How does a nanobody grip a surface that is partly charged and partly greasy? This site, on a YCII-related domain-containing protein from Actinomycetes (the sequence may be one domain of it), has helices rich in acidic side chains beside strands bearing glycines, leucine and tyrosines. A binder must cover nonpolar surface without stranding charges away from water.

The target sequence is: MTDYIVLLFGDTEAWWDTPEEERKAAYDAHGRFTEELERRGHTVIGGAELPRASEARSLAPHATSATDGPWTETAEQLGGYYEVRTDDLDDLMEVCTILSATGDAVEVRRTLSEEESA

The starting nanobody is: QVQLVESGGGLVQAGGSLRLSCAASGSSISRYIVGWYRQAPGKQRELVAVIATDGRTYYADSVEGRSTISSDNAKNTVYLQLSSLKPEDTAVYYCNAWVRDPSRPFHGKDYWGQGTQVTVSS

Modelled complex:
């Protein structure tokens, strides 16, 4: 069993400006995603939905004071994440197509094990 | 938590009208996106109408121009007025309240009533 972080990127300003009922459809897709992960033997161990990237505060390398907004100035920003435990990354990626269908970019990164970090 | 009770269904002649009520208790209905859904025998449940928390309304094509969804926050009740009823409108009508679930990221929480039967005879 290996732990992965599933990162979701999109236009967070447009997302939160989107009418509530249109956001509901994406939330329903997230429900299908987590249900399908569990059905296939993956484990969701954590996650969070994030507010608008404009609400972030950032510190550049070596900075001693924060600036408002996200560190990167790209149009797509981190909107949230899941932590998933699985032994089948290819199957995890297949289930993640449920999320990419909502319009987010999905990036999956392995987290280091305790032995690897020692 | 919100509890929902539908009422106002019954037997009606084609061309007639009904007003369905969704009475809420345990929480203010104004905190939820409220929808009416219907399910005919052997069919999937389908959306009929939605009223958002800011009062905007949306209707399925099949009832556009023949239905009105509205909220009475003082009575904690959402209504669906159906007119020009057709035999095809025969179904169990369900009220749904939806809200973001703050305990599960990216998830909502649905609350359903028990349904009310609408039967339209020709």
């Amino acid at each position: 069993m290996t732990d992965y972080i599933v990162l979701l990127f999109g236009d967070t300003e447009a997302w939160w400006d989107t009418p509530e009922e249109e956001r509901k459809a994406a939330y329903d897709a997230h429900g299908r995603f987590t249900e399908e992960l569990e059905r296939r033997g993956h484990t969701v161990i954590g996650g969070a939905e994030l507010p608008r990237a404009s609400e972030a505060r950032s510190l550049a390398p070596h900075a001693t004071s924060a600036t408002d907004g996200p560190w990167t100035e790209t149009a797509e920003q981190l909107g949230g994440y899941y932590e998933v435990r699985t032994d089948d990354l290819d199957d995890l990626m297949e289930v993640c197509t449920i999320l990419s269908a909502t319009g987010d970019a999905v990036e999956v990164r392995r987290t280091l094990s305790e032995e690897e970090s020692a | 938590q919100v509890q929902l009770v539908e009422s106002g269904g019954g037997l009606v002649q084609a061309g007639g009208s009904l007003r369905l009520s969704c009475a809420a208790s345990g929480s203010s209905i104004s905190r939820y996106i409220v929808g009416w859904y219907r399910q005919a025998p052997g069919k999937q449940r389908e959306l009929v109408a939605v009223i958002a928390t800011d009062g905007r309304t949306y209707y399925a094509d099949s009832v556009e121009g023949r239905s009105t969804i509205s909220s009475d926050n003082a009575k904690n009740t959402v209504y669906l007025q159906l007119s020009s009823l057709k035999p095809e409108d025969t179904a169990v009508y369900y009220c749904n309240a939806w809200v973001r679930d703050p305990s599960r990221p990216f998830h909502g929480k649905d609350y359903w009533g028990q349904g009310t039967q609408v039967t339209v005879s020709s």

Structures and outcomes here are computed rather than measured, each verdict on binding being a prediction from the score of a modeled interface. Numbering runs sequentially along each chain, following no antibody scheme. Every substitution is in the binder, and each design is compared with the parent, the best design so far.

What happens when A52T in CDR2 is combined with R100Y and P105L in CDR3? The design is inferior by the score. In the parent, Ala52 grazes target Glu21, Arg100 lies against target Tyr27 and pairs with Glu49, and Pro105 rests on target Gly47 and Ala48. The variant cannot be placed reliably, so no single substitution can be blamed.

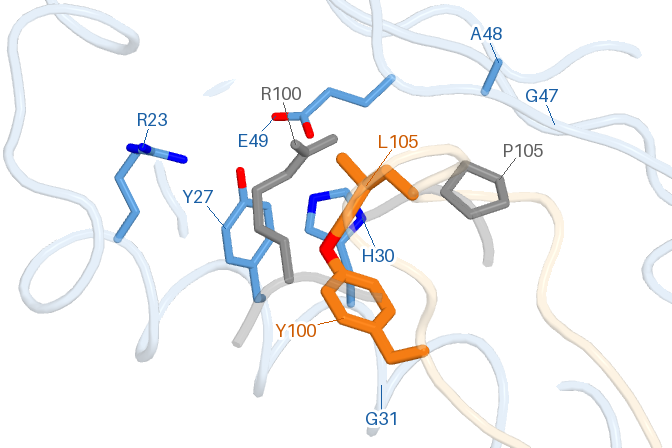
P105L and R100Y near target Tyr27, Gly47, Ala48 and Glu49, with old side chains gray, new ones orange and target residues blue. These views use one predicted model apiece and draw its polar contacts as dashes; some don't hold up in repeat predictions, and the text doesn't count them.

What does T53R do in CDR2? It is predicted to be beneficial. Thr53 hydrogen-bonds to target Glu20, whereas arginine forms a salt bridge with it. A long, positive side chain probably suits this acidic helix better than a short hydroxyl. This design becomes the parent.

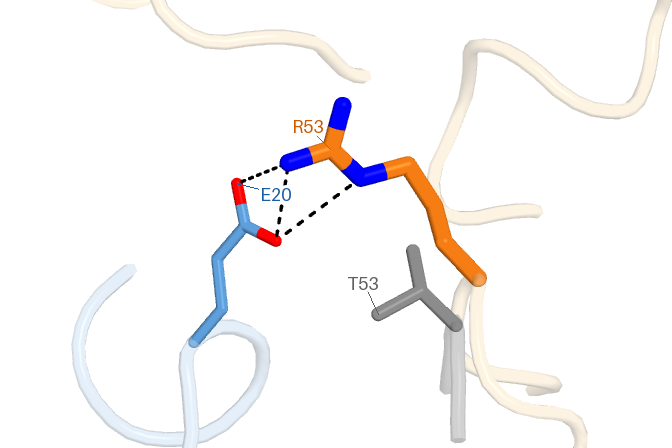
T53R beside target Glu20.

How does I33F fare in CDR1? It is computed to be strongly unfavorable. Ile33 nestles against target Glu20 and Glu21, whose side chains have nonpolar stems beneath their charged tips. With phenylalanine, no dependable binding geometry emerges; perhaps the rigid ring fits that space poorly.

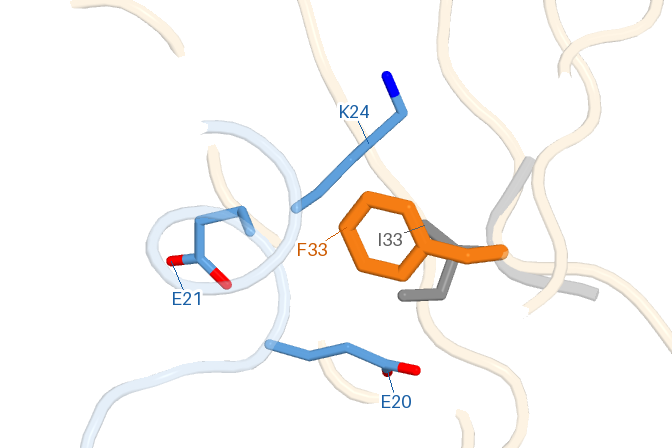
I33F near target Glu20, Glu21 and Lys24.

What about A52S, which adds a hydroxyl in CDR2? The substitution is predicted to be deleterious. Alanine and serine both just brush target Glu21, so the contacts do not explain the loss. One possibility is that the hydroxyl gives up water without gaining a partner.

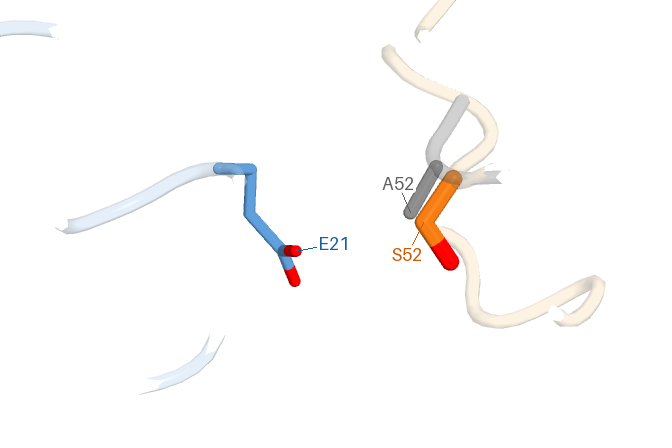
A52S beside target Glu21.

How does R56S, further along CDR2, compare with the parent? By the score, it is inferior. Arg56 leans on target Pro19 and makes a salt bridge with Glu21. Serine, short and uncharged, keeps no lasting contact, and nothing evidently compensates.

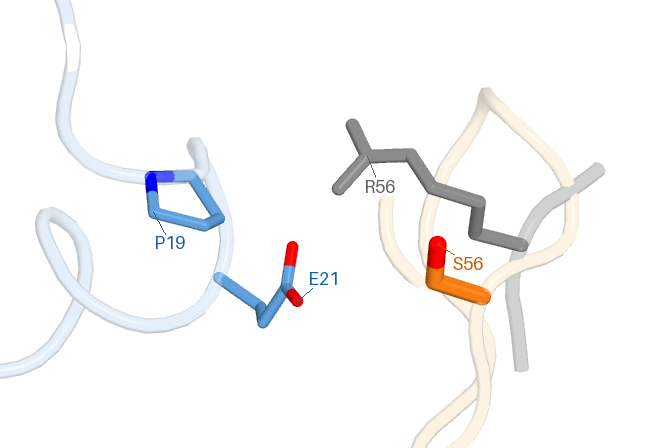
R56S near target Pro19 and Glu21.

What if the same position takes a ring, as in R56F? This is computed to be unfavorable. Phenylalanine replaces neither the packing on target Pro19 nor the bridge to Glu21, and binder Tyr58 loses its hydrogen bond to Glu21 too. Bulk alone seems no substitute for arginine.

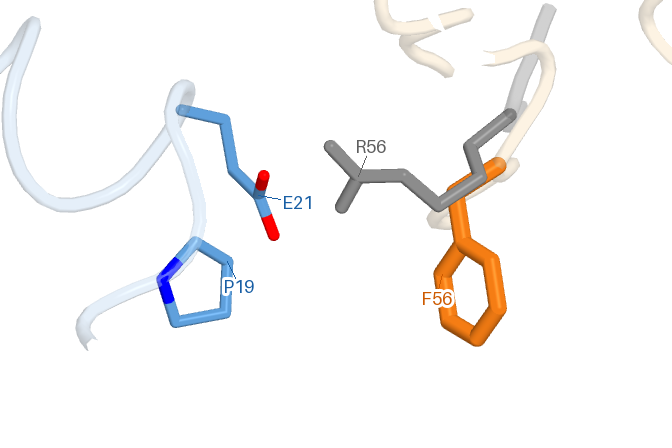
R56F near target Pro19 and Glu21.

What is the effect of R100F in CDR3? The predicted effect is deleterious. In this parent, Arg100 lies against target Tyr27, a plausible partner for another ring, yet the variant's placement is uncertain. A polar tip may matter here, though the contacts cannot show it.

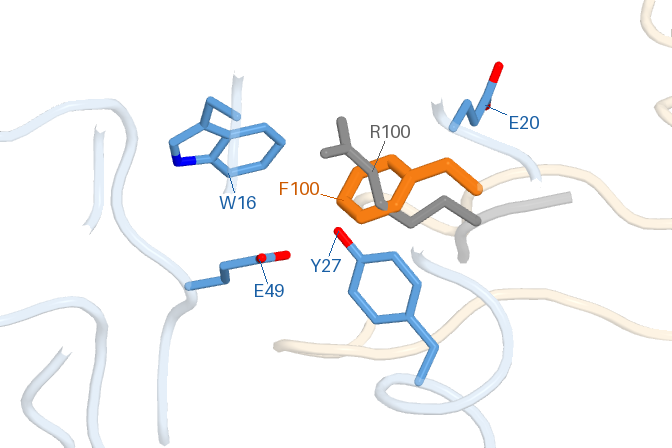
R100F among target Trp16, Glu20, Tyr27 and Glu49.

How do V50Y and A52G in CDR2 fare with F106L in CDR3? The design is far inferior by the score. Val50 and Ala52 only skim target Glu21, but Phe106 sits among target Leu8, His30, Ala48, Glu49, Gly80 and Tyr82. Leucine might underfill that pocket, or tyrosine crowd the helix; with no trustworthy model of the complex, neither idea is established.

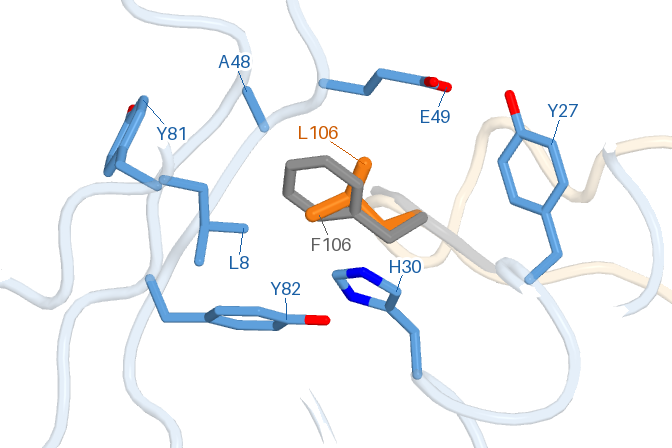
F106L among target Leu8, His30, Ala48, Glu49 and Tyr82.

What follows from I33N in CDR1 with R104N and H107A in CDR3? The combination is computed to be unfavorable. The parent's Ile33 contacts target Glu20 and Glu21, Arg104 grazes target Thr34, and His107 lies on target His30, Gly31 and Thr34, hydrogen-bonding to the threonine. Alanine's methyl cannot make that bond, but the variant finds no convincing position, leaving individual effects unresolved.

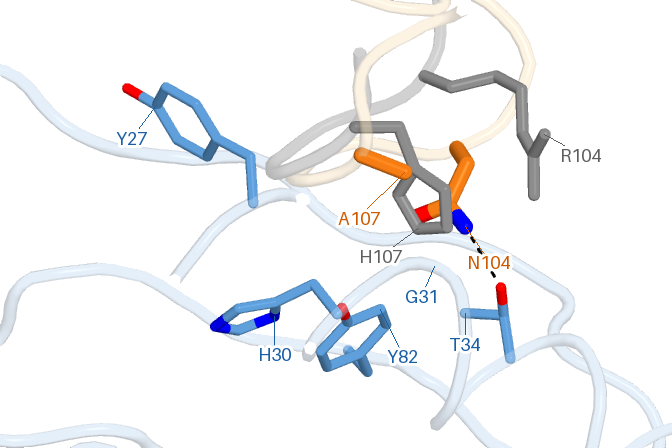
H107A and R104N near target His30, Gly31 and Thr34.

What does an amide do in CDR2, through R56N? It is predicted to be deleterious. Arginine's contacts with target Pro19 and Glu21 vanish, and asparagine makes no persistent ones. As a lone change, it apparently lacks the reach and charge to replace them.

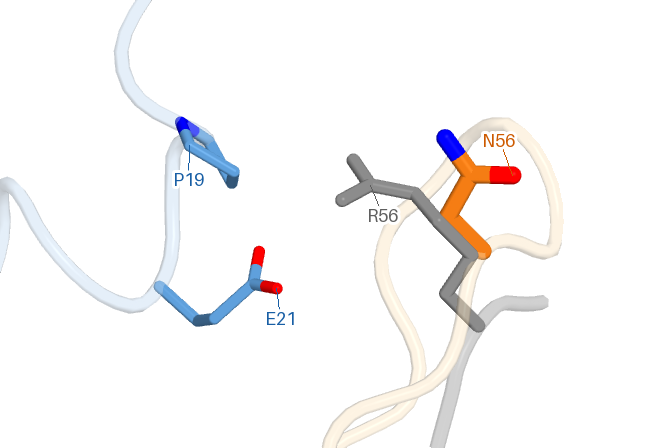
R56N near target Pro19 and Glu21.

How do R56S, R100F and F106V behave together? They give a design inferior by the score. Ser56 gives up the salt bridge and merely brushes target Glu21, while Phe100 loses hold of target Tyr27. Val106 stays in the pocket and touches target Gly47, but no longer reaches Leu8 or Gly80.

Binder Tyr37 gains hydrogen bonds to target Lys24 and Asp28. However, binder Ile33 and Tyr58 lose their contacts with target Glu21, and binder His107 its bond to target Thr34. The losses, which cannot be pinned on one substitution, appear to outweigh the gains.

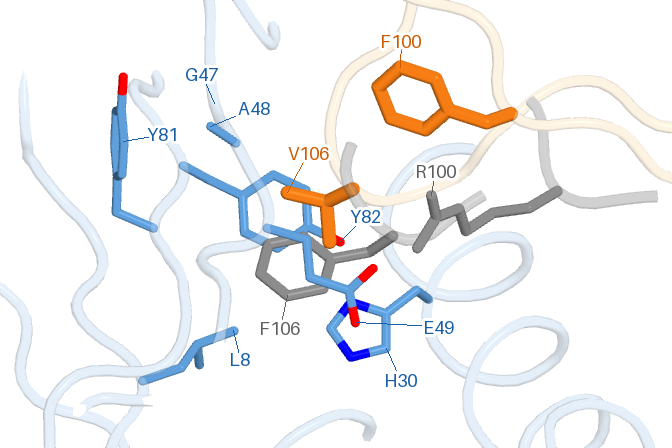
F106V and R100F near target Leu8, His30, Ala48, Glu49 and Tyr82.

How does CDR1 respond to I33Y? The result is computed to be strongly unfavorable. Isoleucine's fit against target Glu20 and Glu21 gives way to an unsettled complex. Since phenylalanine behaves similarly, the ring is a likelier problem than the hydroxyl.

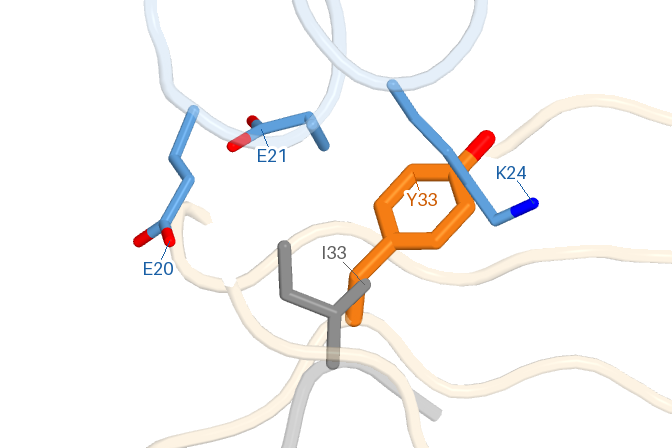
I33Y near target Glu20, Glu21 and Lys24.

What comes of R56K with the CDR3 substitutions R100V and D110F? They are predicted to be highly deleterious together. In the parent, Arg56 bridges to target Glu21, Arg100 covers target Tyr27, and Asp110 pairs with target Lys24 despite lying near the like-charged Asp28. Lysine keeps its position positive, whereas phenylalanine removes both attraction and repulsion. No reliable arrangement emerges to show which change matters.

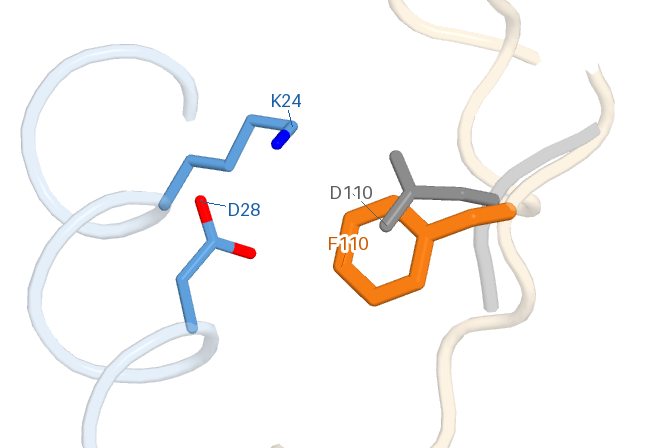
D110F near target Lys24 and Asp28, with the variant laid onto the parent's pose.

What happens with R56S and Y58L in CDR2 plus G108I in CDR3? This design is far superior by the score. Ser56 surrenders arginine's contacts with target Pro19 and Glu21, only grazing the latter. Leu58 trades tyrosine's hydrogen bond to target Glu21 for packing on Glu22, and binder Val50 and Ala52 now settle against Glu21. Where Gly108 hardly reached target Tyr27, isoleucine lies against both Tyr27 and Lys24.

Closer nonpolar packing along the helix plausibly outweighs the lost polar bonds. R56S alone is unfavorable, which points toward the other changes, though neither is isolated. All three pass into the new parent.

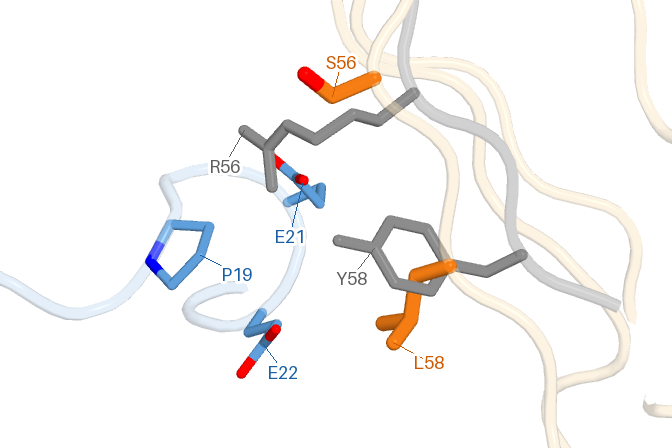
Y58L and R56S near target Pro19, Glu21 and Glu22.

What does the reversion R53T do in this parent? It is predicted to be deleterious. The salt bridge to target Glu20 disappears, and threonine holds no steady contact. Binder Phe106 and His107 gain packing on target Tyr27 and Gly31, respectively, but apparently too little to compensate.

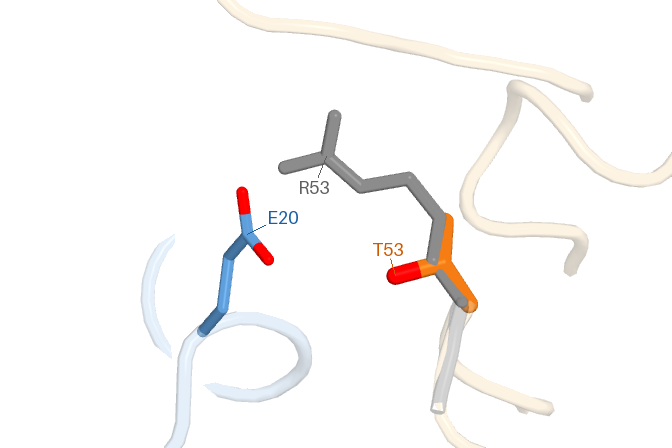
R53T beside target Glu20.

How do A52G, S56I and F106H fare as a set? The set is computed to be unfavorable. Gly52 loosens alanine's packing on target Glu21, and Ile56, like serine, only skims that residue. His106 hydrogen-bonds to the backbone of target Ala48 but loses Leu8.

Elsewhere, binder Arg100 gains a hydrogen bond to target Tyr27 and binder Asp110 packs on target Lys24, while binder Asp54 comes near the like-charged target Glu21. Thinner packing and repulsion could both contribute.

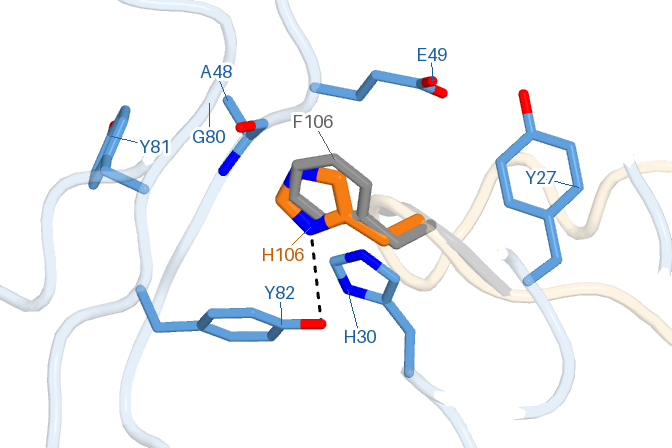
F106H among target His30, Ala48, Glu49, Gly80 and Tyr82.

What about R31T and I33F in CDR1 with I108Q in CDR3? By the score, the design is far inferior. Binder position 31 has no stable contact either way, and Phe33 keeps isoleucine's partners, target Glu20 and Glu21. Gln108 still touches target Tyr27 and hydrogen-bonds to Asp28 and the Lys24 backbone, but no longer packs on Lys24.

Binder Arg100 and His107 gain contacts, yet Ala52 loses its packing on target Glu21, and binder Trp98 its packing on target Glu20 and Tyr27. New hydrogen bonds seem not to repay this. I33F is very costly alone in an earlier parent, so glutamine's share is unclear.

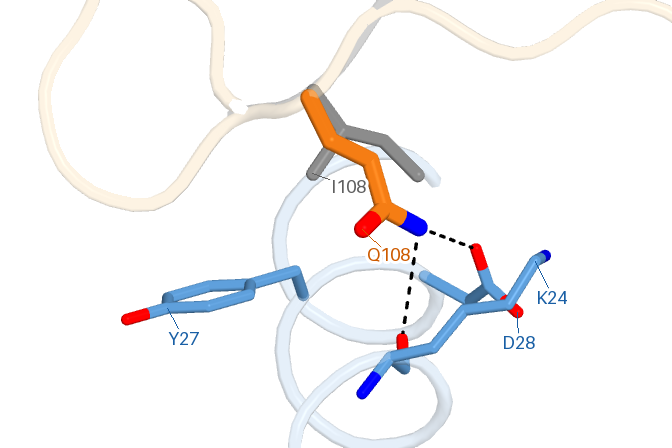
I108Q near target Lys24, Tyr27 and Asp28.

What does R100Y do on its own? It is predicted to be neutral, and the parent stays. Tyrosine keeps arginine's packing on target Tyr27 and replaces its salt bridge to Glu49 with a hydrogen bond. A polar tip may suffice without charge, which fits the poorer result for phenylalanine, although that comes from a different parent.

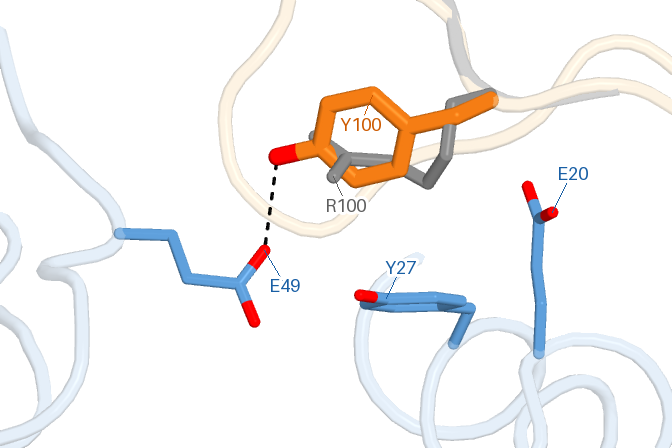
R100Y near target Glu20, Tyr27 and Glu49.

And what does F106H do on its own? It is computed to be unfavorable. Histidine retains most of phenylalanine's neighbors and hydrogen-bonds to the backbone of target Ala48 and Tyr81, but loses target Leu8. The pocket probably values a larger nonpolar ring over extra hydrogen bonds.

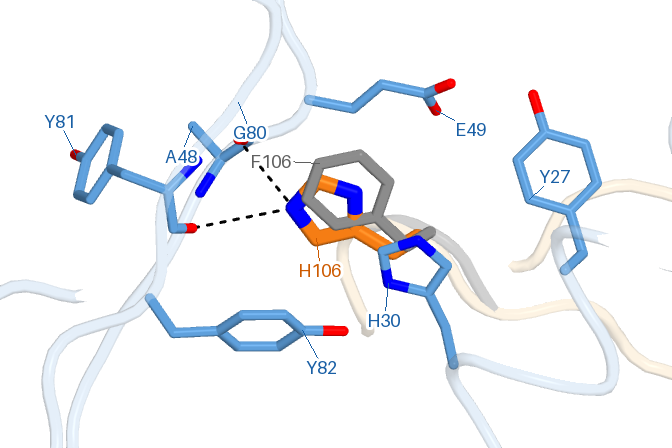
F106H among target His30, Ala48, Glu49, Tyr81 and Tyr82.

The best design overall carries T53R, R56S, Y58L and G108I. It is far superior to the start by the score, and its interface is modeled with confidence.

Its sequence is: QVQLVESGGGLVQAGGSLRLSCAASGSSISRYIVGWYRQAPGKQRELVAVIARDGSTLYADSVEGRSTISSDNAKNTVYLQLSSLKPEDTAVYYCNAWVRDPSRPFHIKDYWGQGTQVTVSS

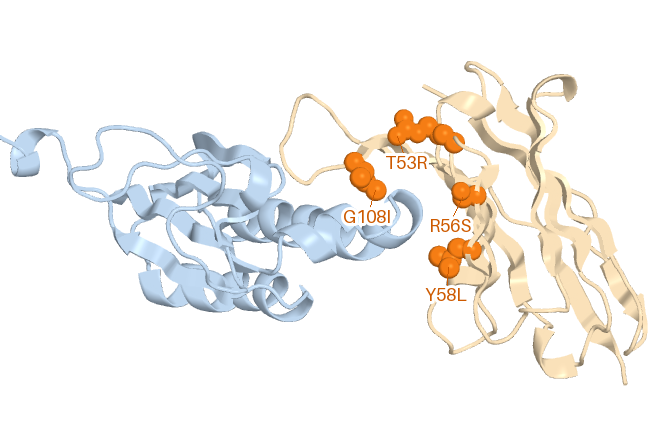
The whole final complex, with the target pale blue, the binder pale orange and side chains that differ from the start as orange spheres.

For this target, the predictions favor close nonpolar packing edged with well-placed polar groups. Along the acidic helix, they favor a compact aliphatic Ile33, a small Ala52 and a positive Arg53 facing target Glu20. Binder Leu58 on target Glu22 and binder Ile108 on target Lys24 and Tyr27 are supported as a set with Ser56; without them, Arg56 is preferred.

In CDR3, the models favor the nonpolar ring of Phe106 reaching target Leu8, and arginine or tyrosine at position 100 spanning target Tyr27 and Glu49. Binder Trp98, Pro105, His107 and Asp110 also carry the modeled interface, though none is tested alone. The predictions argue against aromatic rings at binder position 33, serine at 52, histidine at 106, and giving up a salt bridge with nothing in return.